Reading a nanobody interface with a bacterial YciI family protein

The surface this nanobody covered was a patch of helix, loop and strand on a bacterial YciI family protein, where basic side chains lay beside hydrophobic ones. Every structure and every shift in binding described here came from computation, not experiment.

The target sequence was: MSRHFLLFYDAAPSYLERRAAHREEHLERAWAAHRRGELVLGGALAEPVDGAVLLFRADGPQVVEEFARKDPYVINGLVTRWRVREWTTVVGETSATPVYPGRPASGDAKRH

The starting nanobody was: EVQLVESGGGLVQAGGSLRLSCVASGILIEDNVMAWYRQPPGNERDWVATIVDDYIGYADSVKGRFTVSRDNAKNTLYLQMNSLEPEDTATYYCWDLTNQIWGQGTLVTVSS

Co-folded model of the target and the binder:
Amino acid sequence: MSRHFLLFYDAAPSYLERRAAHREEHLERAWAAHRRGELVLGGALAEPVDGAVLLFRADGPQVVEEFARKDPYVINGLVTRWRVREWTTVVGETSATPVYPGRPASGDAKRH
Amino acid sequence: EVQLVESGGGLVQAGGSLRLSCVASGILIEDNVMAWYRQPPGNERDWVATIVDDYIGYADSVKGRFTVSRDNAKNTLYLQMNSLEPEDTATYYCWDLTNQIWGQGTLVTVSS
Repeated sequence: MSRHFLLFYDAAPSYLERRAAHREEHLERAWAAHRRGELVLGGALAEPVDGAVLLFRADGPQVVEEFARKDPYVINGLVTRWRVREWTTVVGETSATPVYPGRPASGDAKRH
Repeated sequence: EVQLVESGGGLVQAGGSLRLSCVASGILIEDNVMAWYRQPPGNERDWVATIVDDYIGYADSVKGRFTVSRDNAKNTLYLQMNSLEPEDTATYYCWDLTNQIWGQGTLVTVSS
């Protein structure tokens, strides 16, 4: 079953001033991952613009880590740090493990 | 248990060259996203270069003068610095972006 992962980027202080030079290649890579069914949503945080969050659908964290390793933003120093965390999604039509009111999710009781 | 140890810093006259080394233990440099940063006196750390697989990115201020390379047999990352300028004076740090580990730094002083 496909699981959800969050990729967190921390932006370098120069991120906004420097991203224009790499943004087309970054977006081409992101949209390609989206067409493969891997990247669900991605975007920069706002006020301040000091990071980004990308939601992946994958069977493990490896595809997410490979996306980050080869991201022009990482290669060109616009991202100073990344982290990958699995996200146990329980609400929403696209959640991986939906839990509804009045019907507890046996076997996954510690989260949600 | 992951350690990065920089060396090769020193005093050099403008126009000179230095080669910095970063010896890693607990990881394989070839499997990780590695970078060089520098911190000029009284300033924040600035990105210098990133290497991952066969891709290398350089800051504009060092392009054409600095070269990153690896020796996988010695598990060592290098920064060859040529045509040094007084503005290159800084403590230089090796950064393992994958594991988020800094080295201790090596001081480079470029005198005019």

Numbering ran sequentially along each chain, without antibody conventions. Mutations were always in the binder, and each variant was built on and compared with the current lead, initially the starting nanobody.

We begin in CDR2 with G57D, at a glycine that grazed target I75 and N76. Predicted binding was sharply reduced. No reliable pose emerged, perhaps because this spot left little room for a side chain.

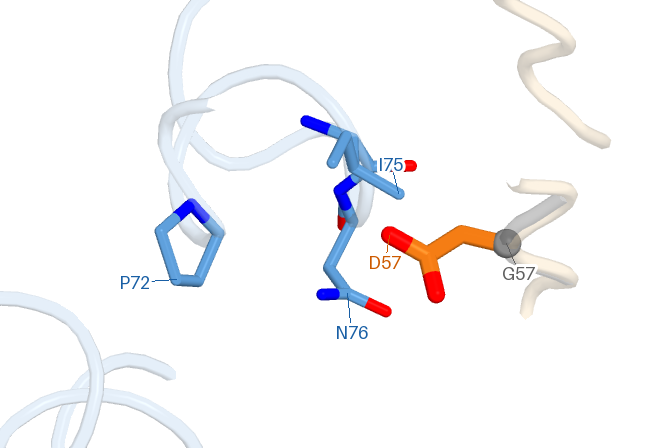
G57D overlaid on the lead's pose near target I75 and N76, with the old residue gray, the new orange and the target blue. Each close-up shows one of several predicted models, with close polar atoms joined by dashes; only those that persist from model to model count as bonds in the text.

I56F+Q100D changed an isoleucine that brushed target I75 and a CDR3 glutamine that lay against target R81 and hydrogen-bonded to it. The pair was computed to be very unfavorable. Without a dependable complex, neither mutation could be singled out.

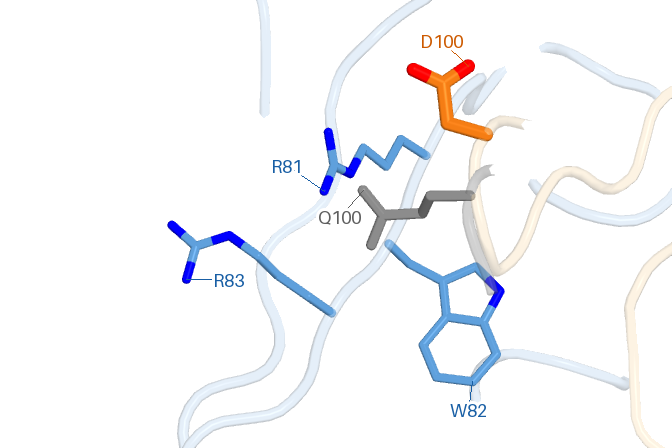
Q100D beside target R81, W82 and R83.

In CDR1, V33M lengthened a valine resting on target W82. This greatly reduced predicted binding. The model found no convincing arrangement; methionine may have been too long for the space.

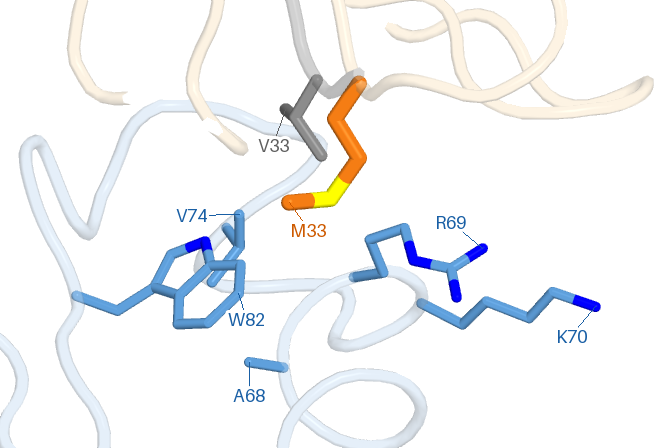
V33M near target R69, V74 and W82.

V33I+V52D revisited that valine along with one in CDR2 that leaned on target R69. Predicted binding was much reduced, and the pose became uncertain. Extra bulk at 33 or a partly buried charge at 52 could have been responsible.

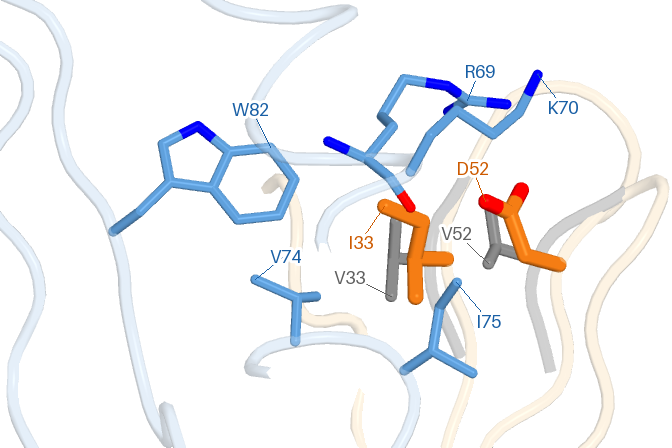
V33I+V52D overlaid on the lead's pose near target R69, I75 and W82.

Next came D53Y, replacing a CDR2 aspartate that formed salt bridges with target R69 and K70. It was computed to be strongly unfavorable. No trustworthy pose remained, possibly because a bulky, neutral ring suited these basic neighbors poorly.

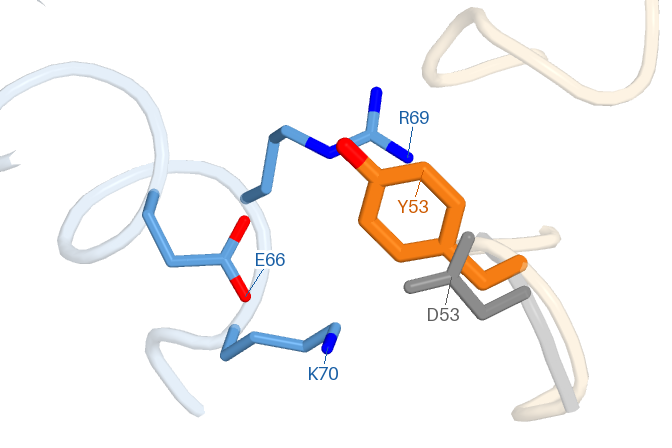
D53Y overlaid on the lead's pose beside target E66, R69 and K70.

D53L exchanged the same salt-bridging aspartate for leucine. Predicted binding was heavily reduced, with no clear docking. Since leucine is much nearer aspartate in size, the missing charge seemed a likelier explanation than bulk alone.

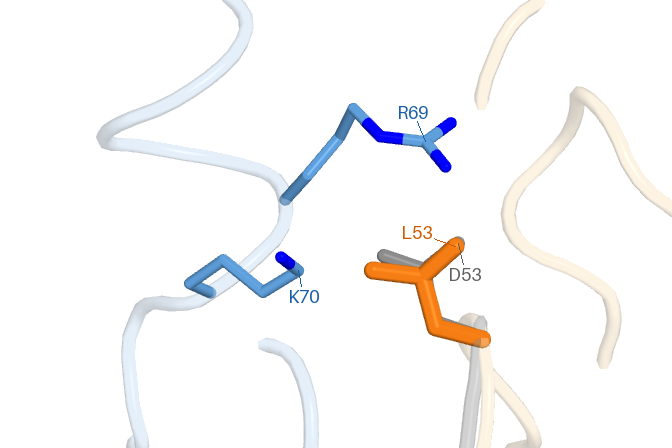
D53L overlaid on the lead's pose beside target R69 and K70.

V52I+G57S slightly enlarged both the valine against target R69 and the glycine near target I75 and N76. The combination was computed to be highly unfavorable and yielded no credible complex. Crowding at 57 would fit the aspartate result, though isoleucine might have contributed.

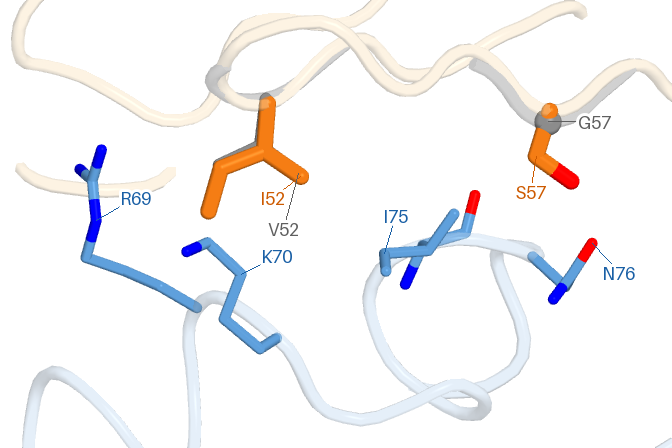
V52I+G57S overlaid on the lead's pose near target R69, I75 and N76.

Back in CDR1, D31Y+V33I altered an aspartate with a backbone hydrogen bond to target R69 and the valine on target W82. Predicted binding was reduced by a wide margin. The placement was unresolved, and although enlarging 33 was again a suspect, isoleucine was never tested alone.

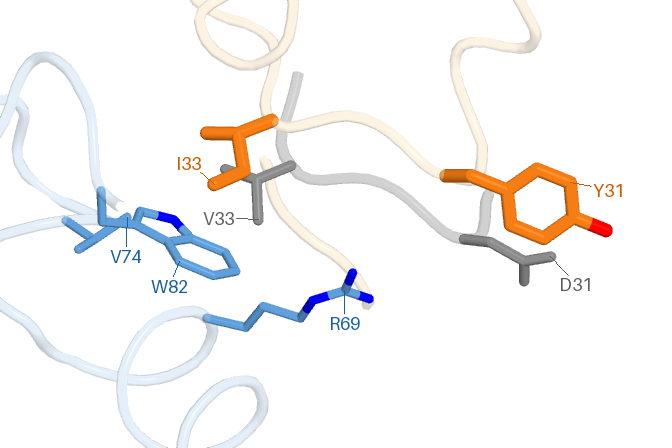
D31Y+V33I near target R69, V74 and W82.

L97F put an aromatic ring in place of a CDR3 leucine lying across target T80, R81 and W82. Predicted binding was improved, making this the current lead. Phenylalanine kept those contacts, while binder V33 lost touch with W82. The broader, flatter side chain probably covered the strand more fully.

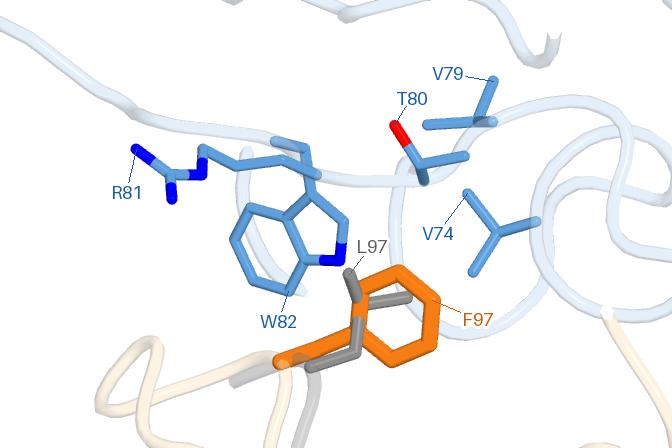
L97F among target V74, T80, R81 and W82.

W95S shrank a CDR3 tryptophan that hydrogen-bonded to the backbone of target T80. The mutation was computed to be very unfavorable, leaving no well-defined pose. Serine presumably could neither reach that backbone nor fill the ring's space.

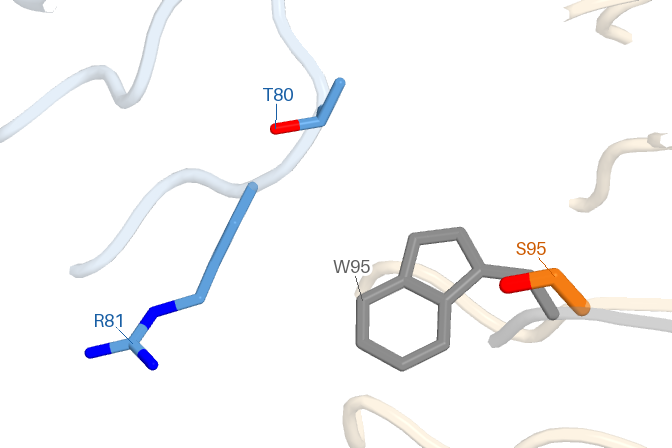
W95S beside target T80 and R81.

D31Q+F97V changed the aspartate whose backbone bonded to target R69, plus the new phenylalanine on target T80, R81 and W82. Predicted binding was steeply reduced. No reliable complex formed in the model. Valine may have covered too little of the strand, but glutamine's share was unknown.

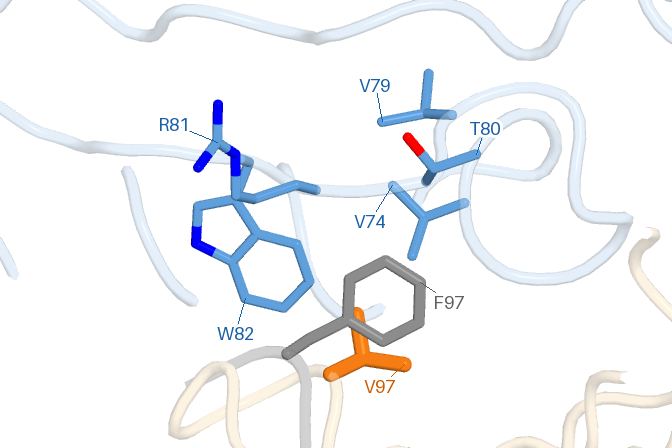
F97V near target V74, T80, R81 and W82.

In CDR2, D53N+Y55G neutralized the aspartate paired with target R69 and K70, and removed a tyrosine resting against target K70 and I75. Together they were computed to be strongly unfavorable, with no settled pose. Either the lost charge or the lost packing might explain it.

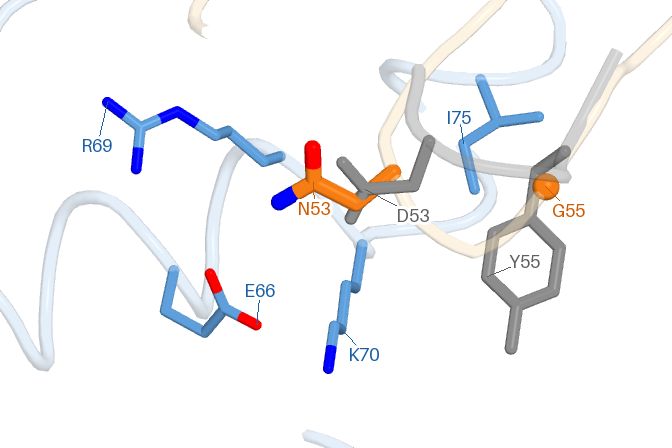
D53N+Y55G near target R69, K70 and I75.

V52W+F97S enlarged the valine, now touching target R69 and I75, and shrank the phenylalanine on the target strand. Predicted binding was greatly reduced. The docking was indeterminate; tryptophan could have crowded the helix, and serine could have left the strand uncovered.

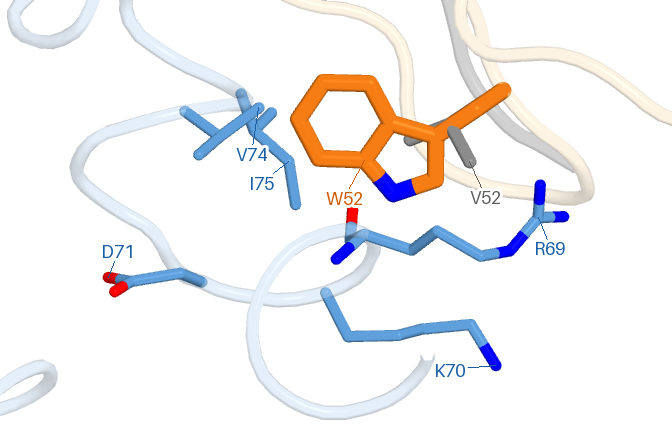
V52W overlaid on the lead's pose near target R69, V74 and I75.

Y55M offered methionine in place of the tyrosine against target K70 and I75. It was computed to be favorable and joined L97F in the current lead. Methionine touched the same residues, although binder D53 lost its salt bridge to K70. A flexible, nonpolar chain may have fitted better against isoleucine and the lysine's hydrocarbon stem.

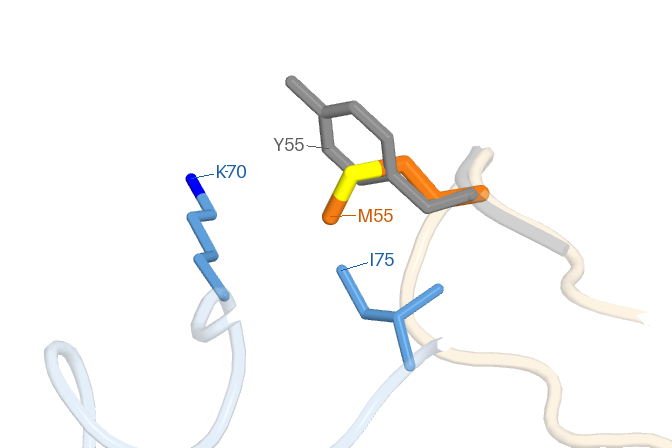
Y55M beside target K70 and I75.

D31V+T98D replaced the aspartate with the backbone bond to target R69 and a CDR3 threonine that had no lasting target contact. Predicted binding was improved, and both mutations entered the current lead. V31 only skimmed R69, whereas D98 formed a salt bridge with it and lay against target W82. Elsewhere in the binder, D53 traded R69 for K70, V52 left R69, and framework Y37 reached target T80. Giving each basic residue its own acid plausibly helped, though the mutations were not separated.

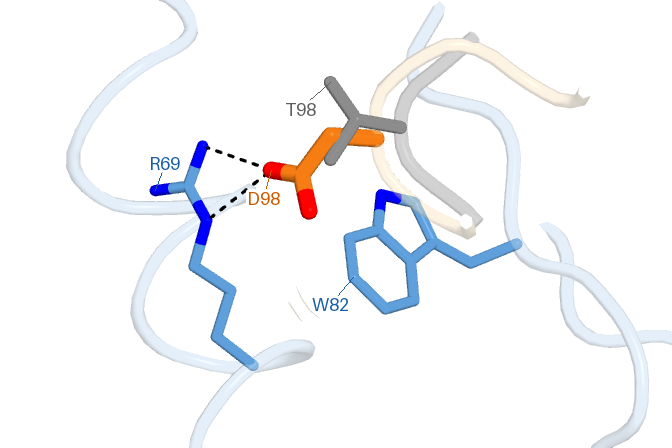
T98D beside target R69 and W82.

G57N returned to the glycine at the edge of target I75 and N76. Predicted binding was sharply reduced, without a dependable pose. Asparagine is neutral, so charge alone could not explain the results here. Tight space, or a backbone shape that needs glycine, would fit all the substitutions.

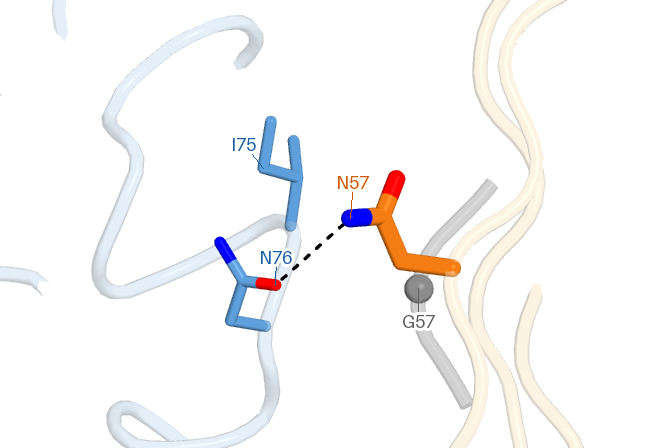
G57N beside target I75 and N76.

D98R reversed the charge of the aspartate that paired with target R69 and touched target W82. This was computed to be unfavorable. The arginine made no persistent target contact. Binder V31, V52 and D53 re-engaged R69, while Y37 left target T80. Repulsion from R69 was a likely cause, supporting a role for the acid at 98.

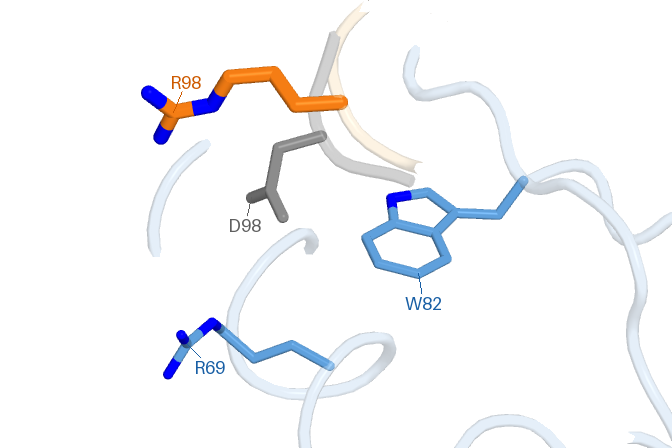
D98R near target R69 and W82.

V52A+F97Y trimmed the valine on target I75 and added a hydroxyl to the ring contacting target V74, T80, R81 and W82. Predicted binding was essentially unchanged, so the current lead stayed. Tyrosine kept the ring's contacts and hydrogen-bonded to the backbone of target V79, while alanine barely reached R69 and I75. Binder D53 lost its bridge to K70, so that pairing was apparently dispensable here. Gains and losses may have cancelled.

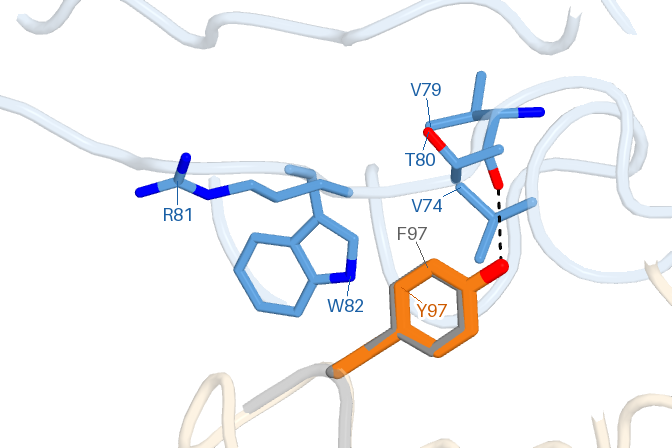
F97Y among target V74, V79, T80, R81 and W82.

The best design overall was therefore D31V+Y55M+L97F+T98D, with a confidently modelled interface and predicted binding greatly improved over the start.

Its sequence was: EVQLVESGGGLVQAGGSLRLSCVASGILIEVNVMAWYRQPPGNERDWVATIVDDMIGYADSVKGRFTVSRDNAKNTLYLQMNSLEPEDTATYYCWDFDNQIWGQGTLVTVSS

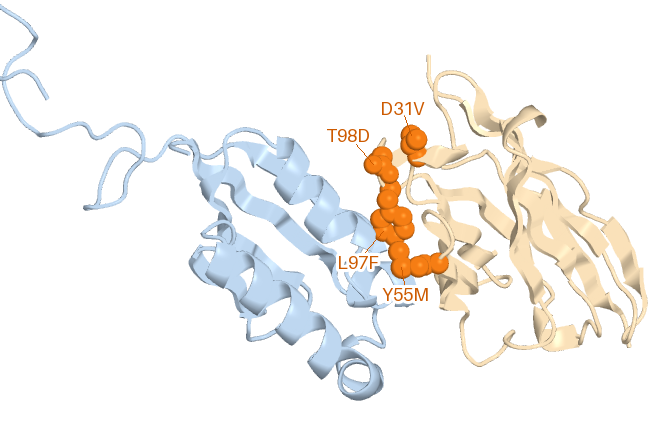
The whole final complex, with the target pale blue, the binder pale orange and side chains that differ from the start as orange spheres.

So what did this target want? Along its T80 to W82 strand, the predictions favored an aromatic residue at binder position 97, phenylalanine or possibly tyrosine, and tryptophan at 95 bonding to the backbone. Facing target R69 and K70, they favored acids at binder 98 and 53, even though individual salt bridges came and went. Against target I75, they favored methionine over tyrosine at 55, with a small nonpolar residue at 52 and glycine at 57. Binder V33 and Q100 completed the contact around W82, while framework W47, never varied, covered target R18, N76 and G77.

The predictions argued against replacing binder G57, lengthening V33, shrinking W95, removing the acid at 53 or putting a positive charge at 98. Small residues at 97 and bulky or charged ones at 52 also looked risky, although that evidence came only from paired mutations.